Q: The target is a YybH family protein from Rhodobacterales: MSAANFIKDYEAALGTQDWNEVGPLIGEDARIVFSDGSLFEGKLAIQAAYERNFASIEGESYRMENIRWLAESSDTAAYMFDYYWAGYISGKDASGSGRGTAVLVRAKGKWVLIGEQLGPMNK

The starting binder is a nanobody: QVQLQESGGGLVQAGGSLTLSCAVSGLTISGYPMGWFRQAPGKEREFVAAIGGSGGNTYYTDSVKGRFTISRDNAKNTVFLQMNSLKPEDTAVYYCAALPRLRHSVVLGPDAAKYWGQGTQVTVSS

A model of the two together, with the target as the first chain:
């Protein structure tokens, strides 16, 4: 399984809005930064944060585009991307975009996310 | 059950300062983005300032940058707006709001807010 295949699996998992699908893709000691600057360290903290996000937006879709590889080897990958999201918040359509950076490692034949930082696009 | 209560509004002369407070009950604000909005007579409610759930990131509409400062005290479950160098154009009812925490965005429009305060009037005389 390639790092590029992980990106597709992660998109699909996020689209379920179900931690049982997302959690297996997240490393135990991962660090994730949300667009608001909040830092979550470790899988339990990340789970709580993701489940709060899933509860805040109904019917969320999320896609990553324009993948820019910073590093790629047999067991490590780092990439930048643009992202686009849409869903329903408090009874109304909402959507937006941003930019992110992610780091993956391959351990015991399985790719997992160990770092991610999201933020706004310029302008 | 969730209540946001603004205070600190009033009448002030141009160039003056006010501090608005928003006390929250029924919701622990730690981890929630919080915001201030305002509505002048005959206008739509507009974004003024927001602060991220961690307290590190702040956002301001252009007309208040450099003059207003949003802050939070999670231990007191309270959000503040320090307003300096006030202008008559700042005259409005100011509302505190709880915003959704999203992984990928800070949503700054009034349509995103789930809980609103009752508002506090700020009047800036020339």
């Amino acid at each position: 399984m390639s790092a590029a295949n992980f990106i597709k699996d992660y998109e699909a998992a996020l689209g379920t809005q179900d931690w049982n699908e997302v959690g297996p893709l997240i490393g135990e000691d991962a660090r994730i930064v949300f667009s608001d600057g909040s830092l979550f360290e470790g899988k339990l903290a990340i789970q709580a944060a993701y489940e709060r996000n899933f509860a805040s937006i109904e019917g969320e879709s999320y896609r990553m585009e324009n993948i820019r590889w910073l590093a790629e080897s047999s067991d490590t990958a780092a990439y930048m991307f643009d992202y686009y999201w849409a869903g329903y918040i408090s009874g109304k359509d909402a959507s937006g975009s941003g930019r992110g950076t992610a780091v993956l490692v391959r351990a015991k034949g399985k790719w997992v996310l160990i770092g991610e930082q999201l933020g706004p696009m310029n302008k | 059950q969730v209540q946001l209560q603004e205070s600190g509004g009033g009448l002030v002369q141009a160039g003056g300062s006010l501090t608005l407070s928003c006390a929250v009950s029924g919701l622990t604000i730690s981890g929630y983005p919080m915001g201030w909005f305002r509505q002048a007579p005959g206008k739509e409610r507009e974004f003024v300032a927001a602060i991220g759930g961690s307290g590190g990131n702040t956002y301001y509409t252009d007309s208040v940058k450099g003059r207003f400062t949003i802050s939070r005290d999670n231990a007191k479950n309270t959000v503040f707006l320090q307003m300096n160098s006030l202008k008559p154009e700042d005259t409005a009812v100011y509302y505190c709001a709880a915003l959704p925490r999203l992984r990928h965005s800070v949503v700054l429009g009034p349509d995103a807010a789930k809980y609103w305060g009752q508002g506090t009037q700020v009047t800036v005389s020339s």

Where do they meet?

A: All structures and binding outcomes here are computed predictions, not measurements. The site includes target helix residues Y50, R52 and N53, strand residues F34, Y62, W85 and I89, and loop residues S35 and D36. The nanobody engages mainly through CDR3, with CDR2 beside target D36. Numbering is sequential along each chain, not an antibody scheme, and residues are the binder's unless marked as the target's.

Q: Would you expect Y59→E/A113→S to help it engage?

A: No, it should hinder engagement. Y59 in CDR2 only grazes target S35 and D36, and A113 in CDR3 has no steady partner. Glutamate might repel target D36, but the candidate cannot be placed reliably and neither change is isolated.

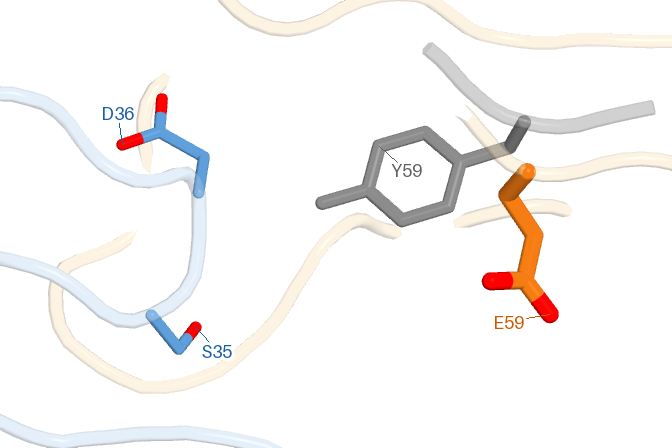
Y59→E beside target S35 and D36, with the old side chain gray, the new one orange and target residues blue. Throughout, dashed lines are the polar contacts of just the one model drawn; a bond that most other predictions lack is treated as absent in the text.

Q: What is the expected outcome of H104→F relative to the parent, the best design so far?

A: Binding is likely impaired. H104 in CDR3 lies against target Y62, Y83 and W85 and hydrogen-bonds to target E60 and W85. The new pose is uncertain, but phenylalanine lacks the ring nitrogens those bonds need.

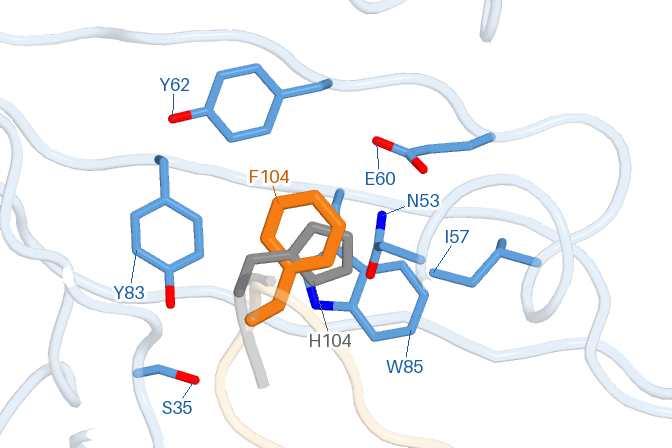
H104→F among target E60, Y62, Y83 and W85.

Q: Can H104→W/D111→E/K114→A out-bind the parent?

A: No, it is predicted to fall short, with no dependable pose. Among these CDR3 changes, tryptophan may crowd the histidine's niche, and glutamate may disturb D111's salt bridge to target K92. K114 has no steady contact to lose.

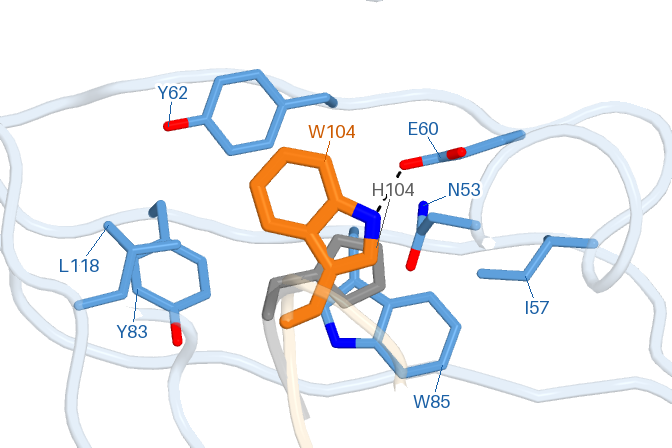
H104→W among target E60, Y62, Y83 and W85.

Q: Up, down or flat: binding after S54→G/R103→Y/H104→Q?

A: Sharply down in the prediction, and the pose is unresolved. S54 in CDR2 only brushes the target, but R103 in CDR3 nestles among target L14, F34, Y50, Y62 and L118 and pairs its charge with target E116. Replacing it along with H104 probably dismantles the interface's core.

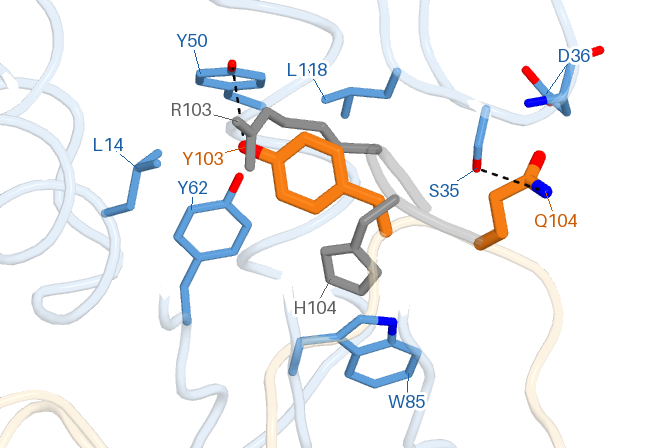
R103→Y/H104→Q near target L14, Y50, Y62 and W85.

Q: Is binding impaired by N57→T/R103→Q?

A: Yes, severely, as modelled, and no clear pose emerges. Glutamine is shorter than arginine and cannot form the salt bridge to target E116. Threonine may also disturb the hydrogen bond from N57, in CDR2, to the backbone of target D36.

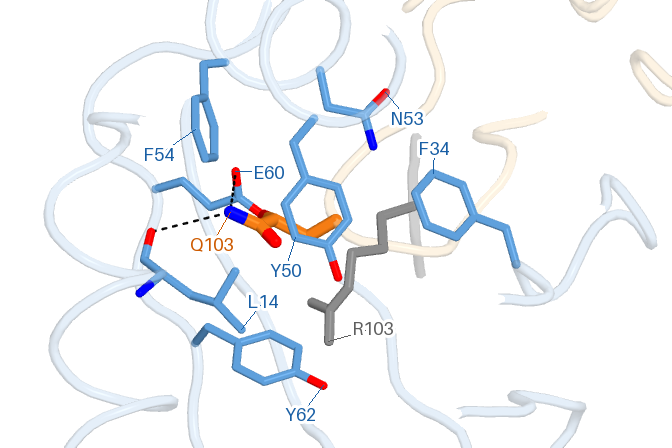
R103→Q among target L14, F34, Y50 and Y62.

Q: Would you expect V107→L to help?

A: Yes, it should help greatly, and this candidate becomes the parent. Both side chains, in CDR3, rest on target W85, but the longer leucine may fit the ring better. L102 also gains contact with target I89, and N57 adds a backbone hydrogen bond with target D36, suggesting that the loops settle more snugly.

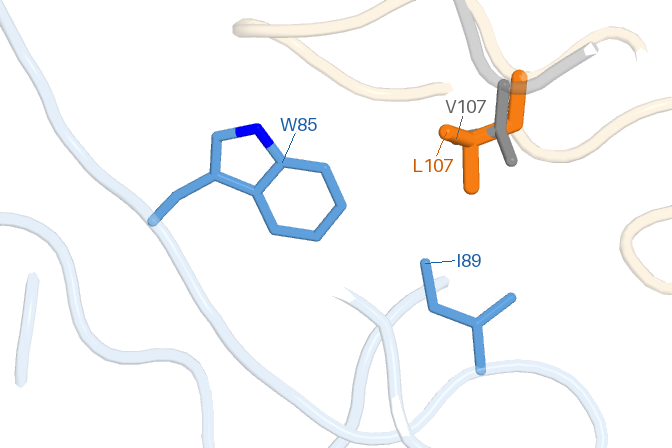
V107→L beside target W85 and I89.

Q: What is the expected outcome of R103→P?

A: Binding is likely much impaired, and the placement is uncertain. Proline has neither arginine's reach nor its charge. It also lacks a backbone NH, which may cost the main-chain hydrogen bond with target S35.

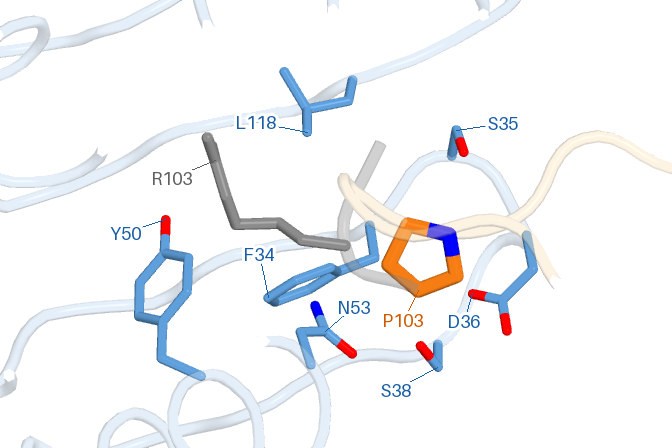
R103→P near target F34, S35, Y50 and N53.

Q: Can N57→G out-bind the parent?

A: No, it is expected to fall short. Asparagine leans on target D36 and hydrogen-bonds to its backbone, whereas glycine hardly reaches it. R101 also loses its salt bridge to target D36 and its hydrogen bond to target S38, so the hold on this stretch seems to loosen.

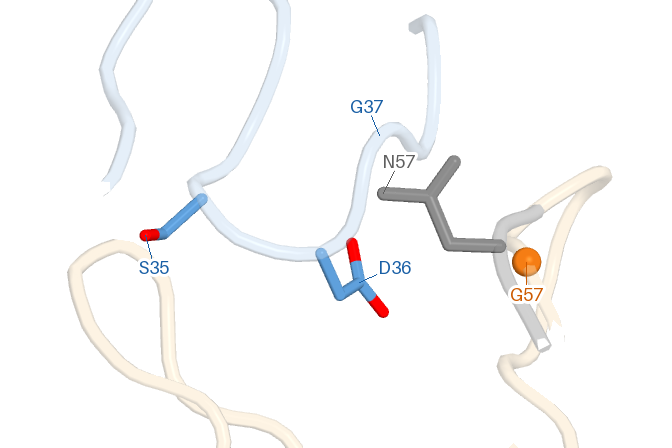
N57→G beside target S35, D36 and G37.

Q: Up, down or flat after S105→N?

A: Predicted binding is far down. This small CDR3 serine sits against target W85, where a larger side chain may not fit. Without a trustworthy pose, crowding remains a guess.

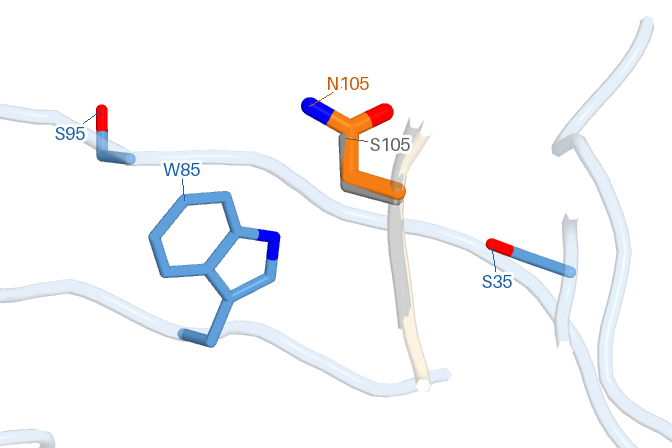
S105→N near target S35, W85 and S95.

Q: Is binding impaired by R103→M/A113→T?

A: Yes, the predicted loss is large, and the pose is unsettled. Methionine resembles arginine's nonpolar stem but offers no charge to target E116. A113 only skims target S90, making position 103 the likelier cause, though the changes are not separated.

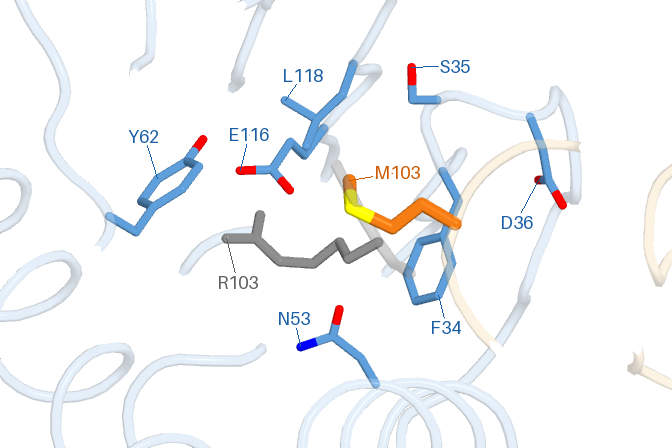
R103→M laid onto the earlier design's pose, near target F34, Y62, E116 and L118.

Q: Would you expect P100→L/S105→K to help?

A: No, it should hinder engagement badly. P100 in CDR3 touches target I89, while leucine meets target S56 instead. Lysine stays against target W85 and adds hydrogen bonds with target S35 and S95, but L107 comes off that tryptophan. The new polar contacts apparently cannot repay the lost hydrophobic packing.

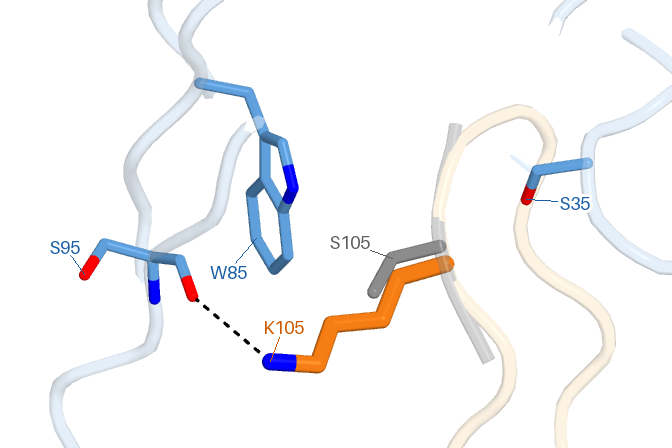
S105→K near target S35, W85 and S95.

Q: What is the expected outcome of N57→T/V106→I/D111→E?

A: Binding is likely impaired. Threonine keeps only part of asparagine's hold on target D36, while isoleucine in CDR3 touches that residue as valine does. Glutamate still meets target K92 but without the salt bridge, and R101 loses its polar links to target D36, S38 and S56. These losses may add up.

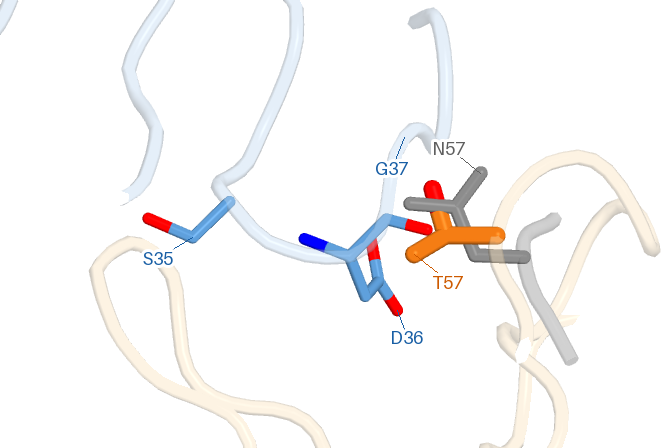
N57→T beside target S35, D36 and G37.

Q: Can N57→R/R103→V out-bind the parent?

A: No, it is predicted to fall far short, with no reliable placement. Valine is probably too short to fill R103's pocket, and cannot pair with target E116. Any attraction between the new arginine and target D36 seems insufficient to compensate.

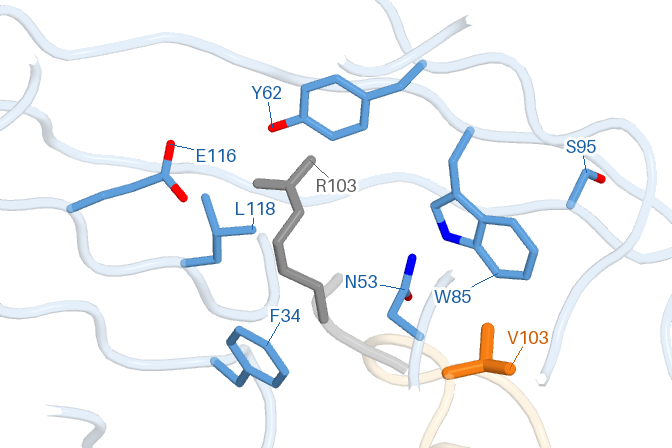
R103→V laid onto the earlier design's pose, near target F34, Y62, E116 and L118.

Q: Up, down or flat after N57→K/R101→Q?

A: Predicted binding is up, making this the new parent. Glutamine in CDR3 keeps arginine's packing with target F34 and R52, gives up its links to target D36 and S38, and adds a backbone hydrogen bond with target N53. Removing a positive charge beside target R52 may relieve repulsion. G31 in CDR1 also gains a backbone hydrogen bond to target R52, and S54 meets target F40. However, lysine scarcely contacts target D36, and L107 leaves target W85. Neither change can be credited alone.

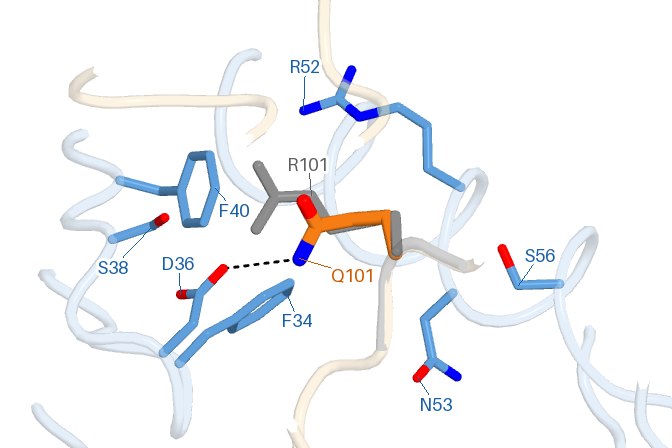
R101→Q among target F34, D36, R52, N53 and S56.

Q: Is binding impaired by S30→A/P100→Q?

A: Yes, as modelled. S30 in CDR1 has only a glancing contact with target R52 to lose. Glutamine trades proline's packing against target I89 for contact and a hydrogen bond with target S56, and A112 loses its backbone bond to target S90. Hydrogen bonds appear elsewhere, so the nonpolar contact may be worth more than they are.

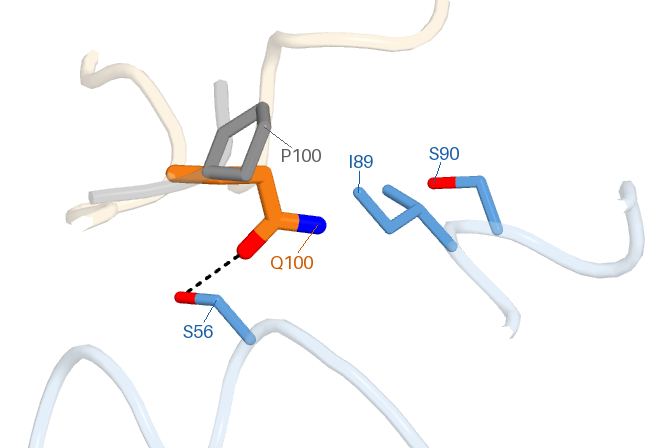
P100→Q near target S56, I89 and S90.

Q: Would you expect G31→D/K57→N/A112→Y to help?

A: Yes, it should help, and all three changes carry forward. Aspartate adds a salt bridge to target R52, and the restored asparagine regains its hydrogen bonds to target D36. In CDR3, alanine's backbone bond to target S90 gives way to a tyrosine that covers target I89 and A94 and hydrogen-bonds to the backbone of target D93. L107 also returns to target W85. Each change plausibly contributes, in unknown shares.

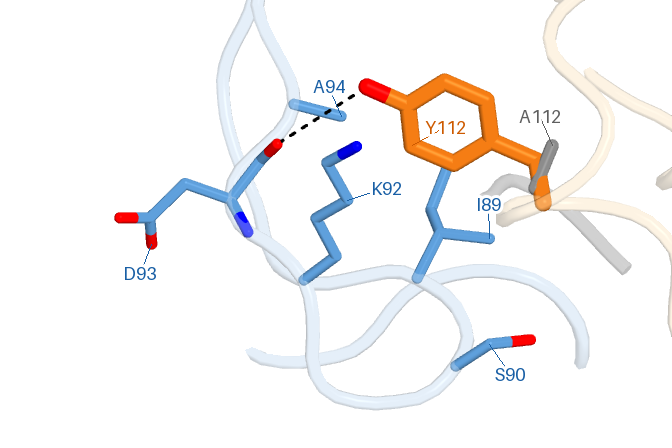
A112→Y beside target I89, S90, D93 and A94.

Q: What is the expected outcome of R103→L?

A: Binding is likely impaired. Leucine preserves the backbone hydrogen bonds and still lies against target F34, Y50 and L118. It loses packing with target L14, N53 and Y62 and the salt bridge to target E116, suggesting that the pocket rewards length and charge as well as hydrophobicity.

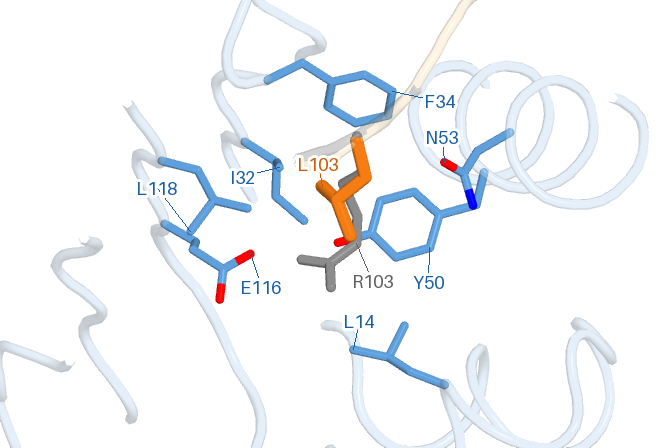
R103→L among target L14, F34, Y50, E116 and L118.

Q: Can Y32→E/L107→E/A113→L out-bind the parent?

A: No, it is expected to fall far short. Position 32 in CDR1 swaps packing against target R52 for a salt bridge, but E107 abandons target W85, and L113 finds no steady partner. P100 also loses target I89. Putting a charge where leucine covers an aromatic ring is a plausible cause, though it is not isolated.

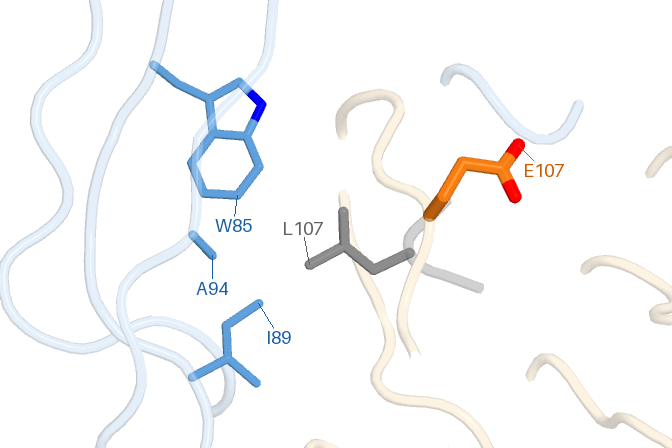
L107→E near target W85, I89 and A94.

Q: Which design comes out best overall?

A: The one carrying G31→D/R101→Q/V107→L/A112→Y, with position 57 back to asparagine. Its interface is modelled confidently, and it is predicted to bind far better than the start: QVQLQESGGGLVQAGGSLTLSCAVSGLTISDYPMGWFRQAPGKEREFVAAIGGSGGNTYYTDSVKGRFTISRDNAKNTVFLQMNSLKPEDTAVYYCAALPQLRHSVLLGPDYAKYWGQGTQVTVSS

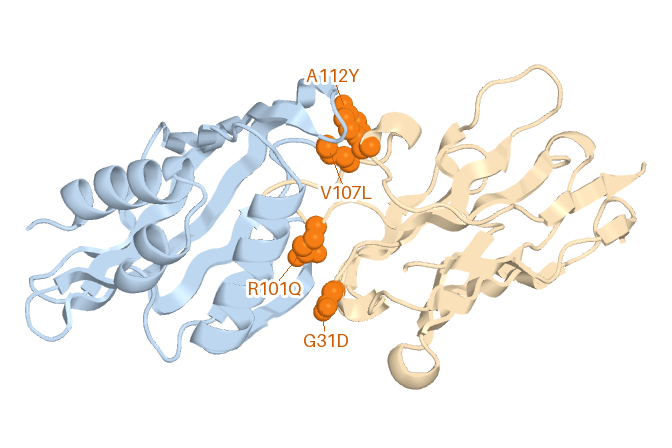
The whole final complex, with the target pale blue, the binder pale orange and side chains that differ from the start as orange spheres.

Q: What does this target want from a binder?

A: The predictions favor a CDR3 anchored by arginine at 103, reaching through a largely nonpolar pocket to target E116, and histidine at 104, combining aromatic packing with a hydrogen bond to target E60. Around target W85 and I89, they favor a small serine at 105 and nonpolar packing from P100, L102 and L107.

At the rim, they favor asparagine at 57 against target D36. With support only from combined changes, they also favor aspartates at 31 and 111 facing target R52 and K92, a neutral glutamine at 101 and tyrosine at 112.

They argue against replacing R103 or H104, enlarging S105, or trading the packing around target W85 and I89 for extra polar contacts.